# Antibody substitutions against a cysteine methyltransferase

The target is a cysteine methyltransferase from a Rhodospirillaceae bacterium.

Target sequence: MAASEATAEKTPSRALEARIHQVTRQIPVGQVATYGQIALVAGSNTARRVGRAMAMLPMGSDVPWHRVINSQGKIAIRRDGGPNPEQTRRLRDEGVRLDRQGRVDLQAVAWPGPSLQWLEANGYDIEDLILRSQRKGRKGAWVNWKL

Starting Fv, with heavy (H:) and light (L:) chains numbered sequentially: VH: QVQLVQSGAEVKKPGSSVKVSCKASGYTFGRSQIHWVRQAPGQGLEWIGYILTATGRTEYNQKFKDKATITADESTNTAYMELSSLRSEDTAVYYCARAGYALKYWGQGTLVTVSS VL: DIQMTQSPSTLSASVGDRVTITCSASSSEGYIHWYQQKPGKAPKLLIYTDTKLHSGVPARFSGSGSGTEFTLTISSLQPDDFATYYCHQDGFRRETFGQGTKVEVK

Co-folded model of the target and the binder:
Amino acid sequence: MAASEATAEKTPSRALEARIHQVTRQIPVGQVATYGQIALVAGSNTARRVGRAMAMLPMGSDVPWHRVINSQGKIAIRRDGGPNPEQTRRLRDEGVRLDRQGRVDLQAVAWPGPSLQWLEANGYDIEDLILRSQRKGRKGAWVNWKL
Amino acid sequence: QVQLVQSGAEVKKPGSSVKVSCKASGYTFGRSQIHWVRQAPGQGLEWIGYILTATGRTEYNQKFKDKATITADESTNTAYMELSSLRSEDTAVYYCARAGYALKYWGQGTLVTVSS
Amino acid sequence: DIQMTQSPSTLSASVGDRVTITCSASSSEGYIHWYQQKPGKAPKLLIYTDTKLHSGVPARFSGSGSGTEFTLTISSLQPDDFATYYCHQDGFRRETFGQGTKVEVK
């Protein structure tokens, strides 16, 4: 019960996992999104499930997990405290600048989120997303809808 | 192959303005970070600022914040830098450069001469 | 503001000499890159990310350093290496160049 419940809390459902991957694929080369931003759009209650979905990707996946970073603008950190070298390499190859601590300038490279047109075309409930973004928008909105 | 070609030399009077162009080819312009760097005669390199062409966002060296305006036109693959209220100390060669992990590709430079 | 100070400002050397140029940063937020510039030409990238040799640059060039102290070394100076060298610290809101080191014929 307890171990199962803790594991289930962190692991996204197959349907949620697919939405997380789909949204993540929309991040353009040279831009980044936060785990919370992806969670908002995909309909995850927690950013941790987005992180888990990225960690569960098979080797060689074409999902651009390297473009997903934390709300402080930092990439994944290894156990030794250093920034993830593969994520660093991929971001730098795309022209994204990082400091020695693995921090990017979110103001320079943050993705505003998928277009409303794309969301509608892919079956997302626009009204629900707008309502949910308004609640999170007051606390740290990462989606900037441009009509 | 990546190329950055800048507009030609300019001779200007104090108080006027100049707009230098930097046309890119050989890569997708809309994913570029284009920097501007100046070099006064006999002096070193000095960073002015950059534009992220995908969004139009700019960052400037504080020294040039009120002097330089950096823009880009994605339809023509061209970045621009306008210098206003020119003074004789603005005489320099102005370079554009495309950044990746460093300033890898440079334009040929544009000499701007400000003389009374 | 980040300050980058190169030493020496001018260096006289002969072909075959080992040349060392240092770059001191007031803070160490970004990575250090090194450029070569010849008169009338745009700068050319040599070393990026502190130590990595740019494609096509001869192996006699190397970069080293950590913290706030960085070094460009030319192990055996060649005639093509007489030029001015600049260090550069990148940052996501600031880029700063050192003042340059001119390497000239002794």

All structures and effects described here come from computation, and none from experiment.

## The light-chain loops

The first mutant, L:F92->L in CDR-L3, seems to help predicted binding. The phenylalanine lies against target residues D99, R103 and D105 (unprefixed residues are the target's throughout). The leucine touches R97, L98, D99 and V104, and its backbone hydrogen-bonds to R97, as H:Q33 now does too. A smaller aliphatic side chain probably lets the loop settle closer to this partly hydrophobic stretch. The mutant becomes the incumbent, the design on which further substitutions are made.

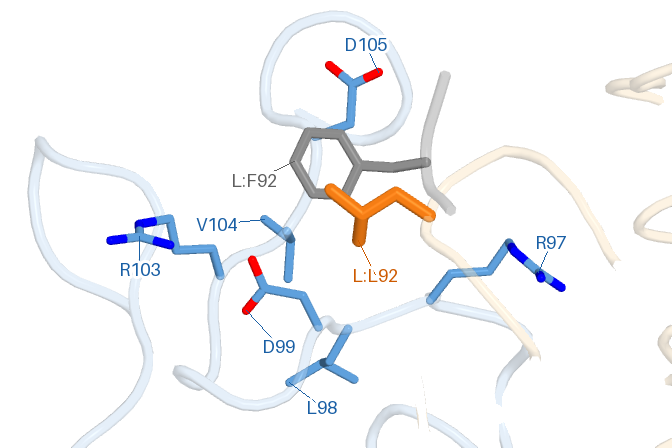
L:F92->L beside R97, L98, D99 and R103–D105, with the old side chain gray, the new one orange and target residues blue. In every panel, a dashed line is a polar contact in that particular model; a bond that most other predictions lack is treated as absent in the text.

Consider L:E29->V in CDR-L1, which tends to worsen modelled binding. Glutamate pairs with R100 backbone to backbone. Valine keeps a backbone hydrogen bond to R100, but L:S28 loses its own, and L:Y31 moves from R100 to R92. The branched valine may distort the loop, and it also removes a negative charge near the arginine. L:E29 stays.

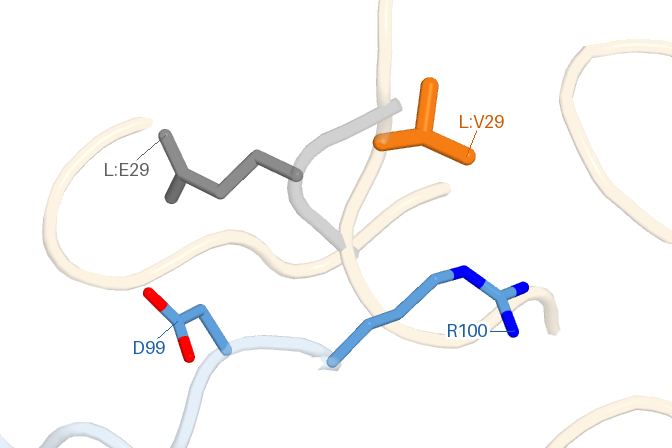
L:E29->V with D99 and R100.

For L:Y31->W with L:G91->Q, computed binding worsens. In the incumbent, the CDR-L1 tyrosine rests on R100 and the backbone of the CDR-L3 glycine hydrogen-bonds to R97. The mutant cannot be placed reliably on the target, so its contacts are unknown. Either larger residue could crowd the site, and neither is kept.

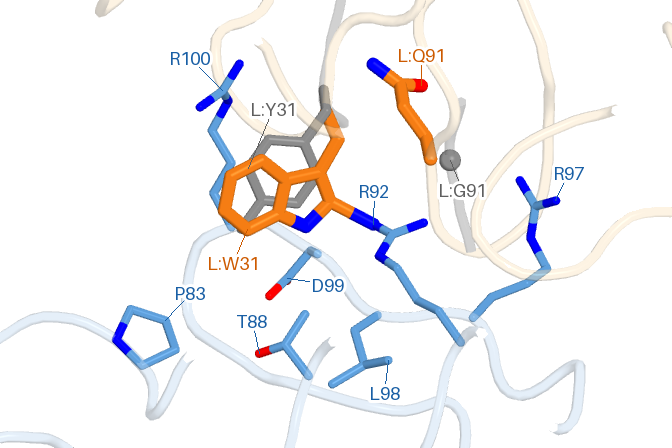
L:Y31->W and L:G91->Q near R92 and R97–R100.

## CDR-H1 and CDR-H2

The pair H:Q33->N and H:A54->S seems not to matter for predicted binding. In CDR-H1, the shorter amide gives up the hydrogen bond to R97, lying against G95 and bonding to its backbone instead. In CDR-H2, serine only grazes V29, as alanine does. One polar contact apparently replaces another, and the incumbent stands.

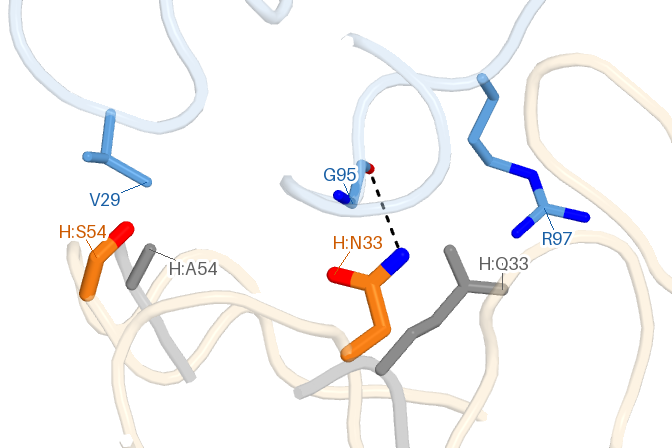
H:Q33->N and H:A54->S with V29, G95 and R97.

Next come H:R31->F and H:Y50->H, which together tend to leave modelled binding alone. The CDR-H1 phenylalanine extends the arginine's contact with V29 to P28, a nonpolar surface suited to a ring. The CDR-H2 histidine, however, keeps neither the tyrosine's packing on R97 nor its hydrogen bond. H:L52 also leaves G95, and L:G91 loses its bond to R97. Gains and losses may cancel, and the pair is not adopted.

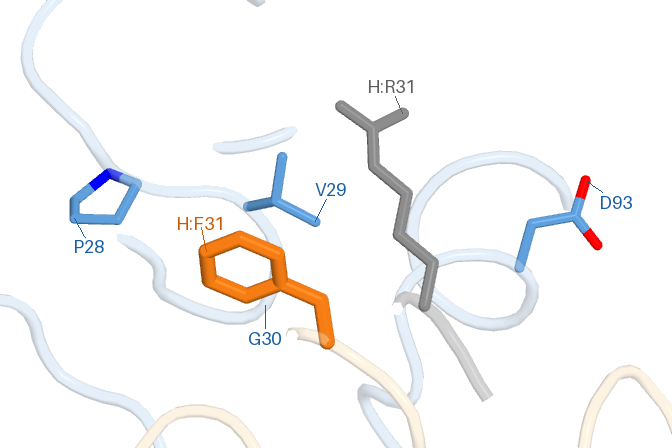
H:R31->F beside P28, V29, G30 and D93.

## The CDR3 loops and their neighbours

With H:G100->Q and L:E95->D, computed binding improves greatly. The CDR-H3 glycine only brushes R92, and the glutamine finds no lasting partner in this model. The CDR-L3 aspartate retains the salt bridge to R97 on a shorter side chain.

The new contacts appear in CDR-H2: H:A54 meets G30, while H:T55 and H:R57 hydrogen-bond to the backbones of A108 and Q107, respectively. H:L52 leaves G95. The Fv seems to sit differently on the target, though this mutant alone cannot show which substitution is responsible. Both pass into the new incumbent.

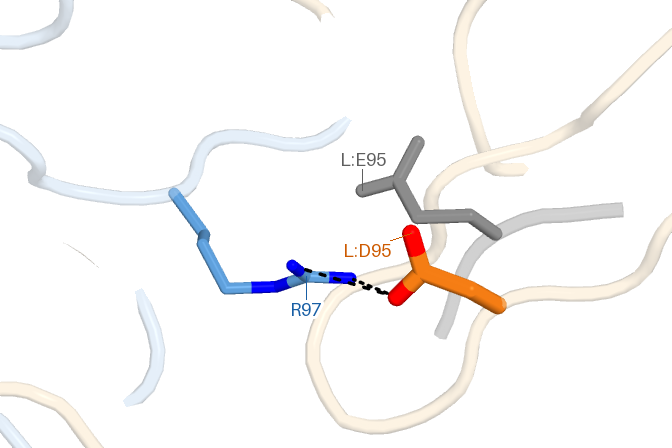
L:E95->D with R97.

The combination of L:Y31->L and L:R93->G seems to hurt predicted binding severely. The tyrosine lies against both R92 and R100, and the CDR-L3 arginine packs and forms a salt bridge with D105 while hydrogen-bonding to Q107. No dependable pose emerges for the mutant. Losing the aromatic face, the charge pair or both could account for this, and the incumbent is retained.

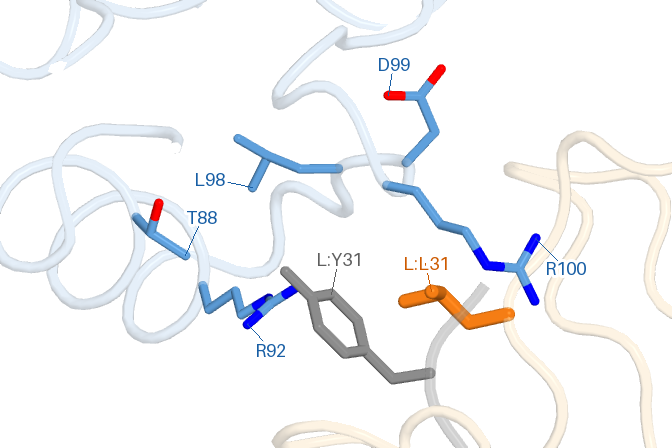
L:Y31->L near T88, R92 and L98–R100.

Consider the reversion H:Q100->G, which tends to weaken modelled binding. Glycine again skims R92, and H:Y101 gains contact with R89, but the contacts of H:A54, H:T55 and H:R57 with G30, A108 and Q107 disappear. Because L:D95 is still present, this isolates a contribution from the glutamine. Lacking a stable target contact here, it may act by restraining CDR-H3 or orienting the heavy chain. H:Q100 stays.

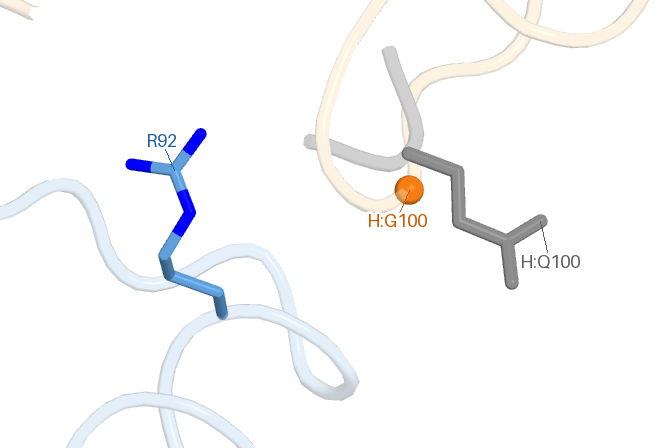
H:Q100->G with R92.

When L:G30->Q accompanies L:G91->E, computed binding worsens sharply. The glycines hydrogen-bond through their backbones to R100 and R97, respectively, whereas the mutant has no trustworthy pose. An acid near R97 might look attractive, but these positions may need glycine's small size or backbone freedom. The pair is discarded.

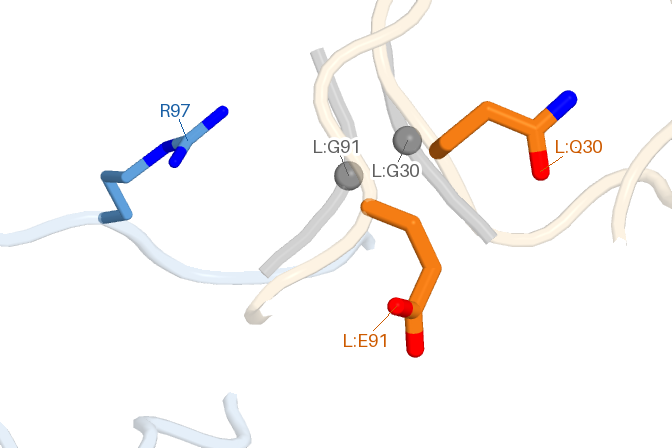
L:G30->Q and L:G91->E with R97.

Making both H:R57->K and L:D90->E seems to have little effect on predicted binding. The arginine packs on A108 and bonds to the Q107 backbone, while lysine bonds to the A108 backbone. In CDR-L3, aspartate scarcely reaches R92 or R97, but the longer glutamate forms a salt bridge with R92. Meanwhile H:Q33 no longer packs on G95 or R97, and H:Y50 loses its hydrogen bond to R97. These losses plausibly offset the new bridge, and the incumbent remains.

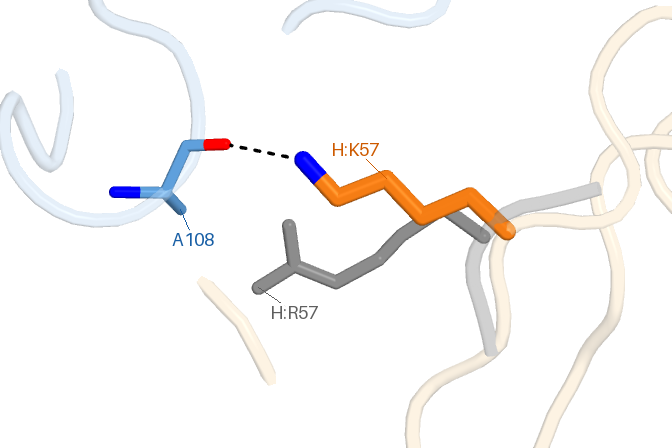
H:R57->K beside A108, with the old binder superimposed on the new pose.

Take L:G30->L with L:Y31->D, a pair that worsens modelled binding drastically. It replaces both the glycine bonded to R100 and the ring lying against R92 and R100, and the resulting pose is too uncertain to interpret. Added negative charge does not appear sufficient to hold these arginines, although the leucine could equally be at fault. Neither substitution is carried forward.

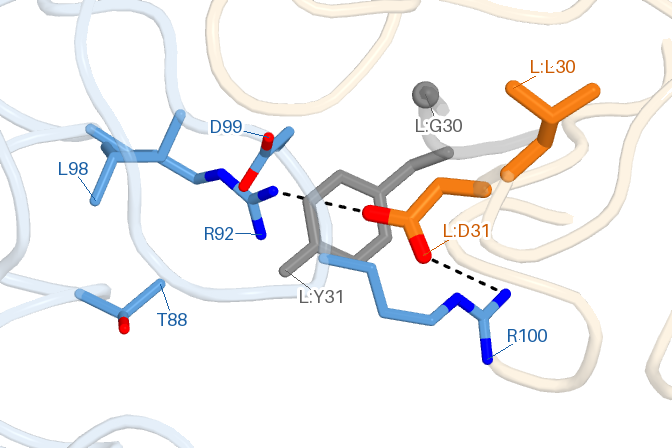
L:Y31->D and L:G30->L near T88, R92 and L98–R100.

## The heavy chain around R97 and A108

For H:T55->N with H:R57->Y, both in CDR-H2, computed binding improves. Asparagine preserves the threonine's hydrogen bond to the A108 backbone, though not its contact with Q31. Tyrosine trades the arginine's bond to the Q107 backbone for packing across Q107 and A108, and L:R93 also packs on Q107.

Closer packing on this helical segment may outweigh the loss of the H:Y50–R97 and H:Y101–D93 hydrogen bonds and the H:A54–G30 contact. The credit cannot be divided, and both substitutions enter the incumbent.

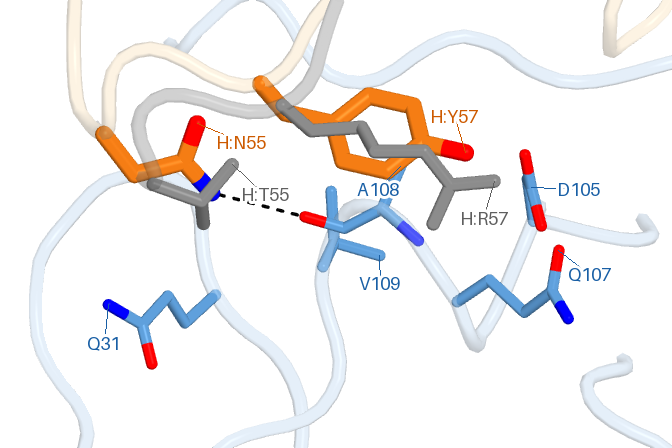
H:R57->Y and H:T55->N with Q31, D105 and Q107–V109.

The CDR-H3 substitution H:A99->L seems to hurt predicted binding. Alanine makes no persistent contact, whereas leucine presses on R97. H:Y101 gains hydrogen bonds to R92 and D93, and L:T49 to R92, but H:Y50 no longer packs on R97 and L:L92 loses its backbone bond to it. The added bulk probably disturbs the way R97 sits between the chains. H:A99 stays.

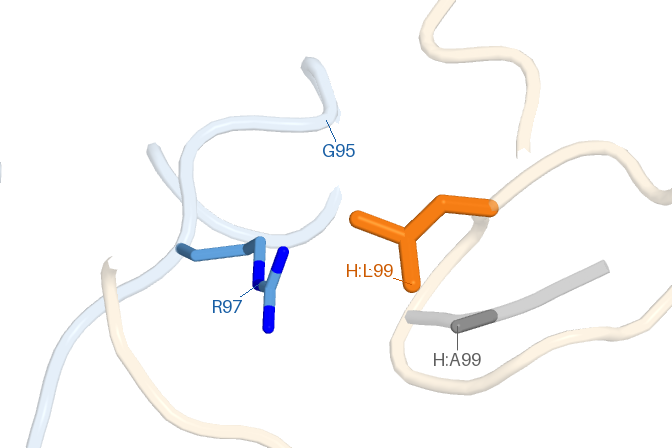
H:A99->L with G95 and R97.

Consider H:N55->W, which tends to leave modelled binding where it is. Tryptophan keeps the hydrogen bond to the A108 backbone and adds packing on Q31 and V109. Hydrogen bonds also form from H:Y57 to D105, H:Y101 to D93 and L:T49 to R92. The contacts do not explain why this brings no gain, and H:N55 is retained.

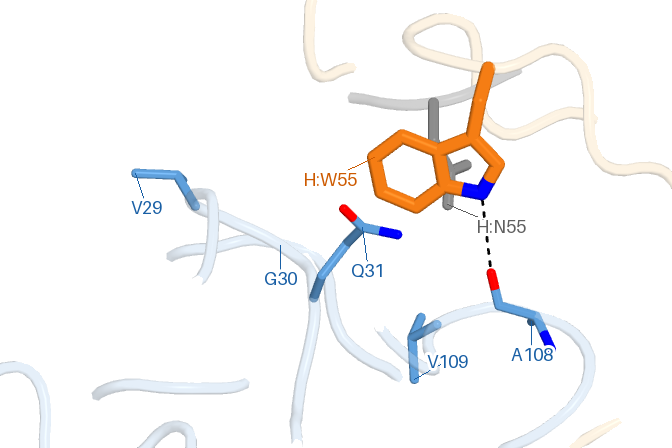
H:N55->W with V29–Q31, A108 and V109.

## The complex as a whole

The best design carries L:F92->L, L:E95->D, H:T55->N, H:R57->Y and H:G100->Q. It is predicted to bind far better than the starting Fv, with a confidently modelled interface.

Final Fv: VH: QVQLVQSGAEVKKPGSSVKVSCKASGYTFGRSQIHWVRQAPGQGLEWIGYILTANGYTEYNQKFKDKATITADESTNTAYMELSSLRSEDTAVYYCARAQYALKYWGQGTLVTVSS VL: DIQMTQSPSTLSASVGDRVTITCSASSSEGYIHWYQQKPGKAPKLLIYTDTKLHSGVPARFSGSGSGTEFTLTISSLQPDDFATYYCHQDGLRRDTFGQGTKVEVK

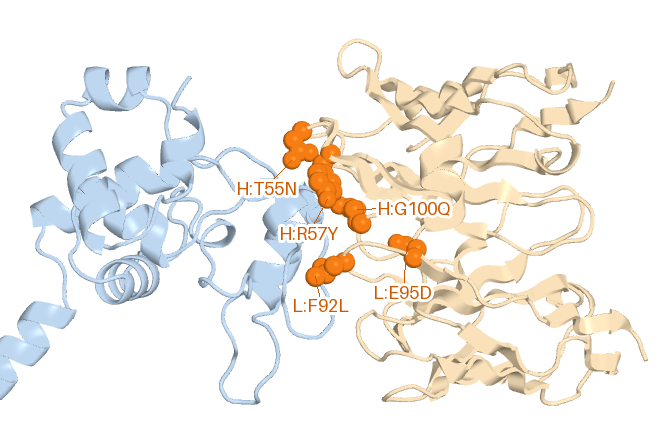
The final complex, with the target pale blue, the binder pale orange and side chains that differ from the start shown as orange spheres.

The predictions favor a binder that surrounds R97 and R100. R97 receives a salt bridge from an acid at L:95, hydrogen bonds from H:Q33, H:H35 and the backbones of L:G91 and L:L92, and packing from H:Y50. R100 is held by the backbone of L:28–30, the charge of L:D50 and the ring of L:Y31, which also shares R92 with H:Y101.

Around this core, the models prefer leucine to phenylalanine at L:92, and glutamine to glycine at H:100, where it hydrogen-bonds to D93 in the final complex. The favored design keeps L:R93 opposite D105 and lays H:Y57 across Q107 and A108. H:55 needs little more than a side chain able to bond to the A108 backbone, and tolerates considerable bulk.

The predictions disfavor valine at L:29 and leucine at H:99. They also argue for leaving L:G30, L:Y31, L:G91 and L:R93 intact: every mutant altering them loses a reliable pose, although they are only tested in pairs. Added contacts alone do not ensure better predicted binding, particularly when they cost existing ones to R97.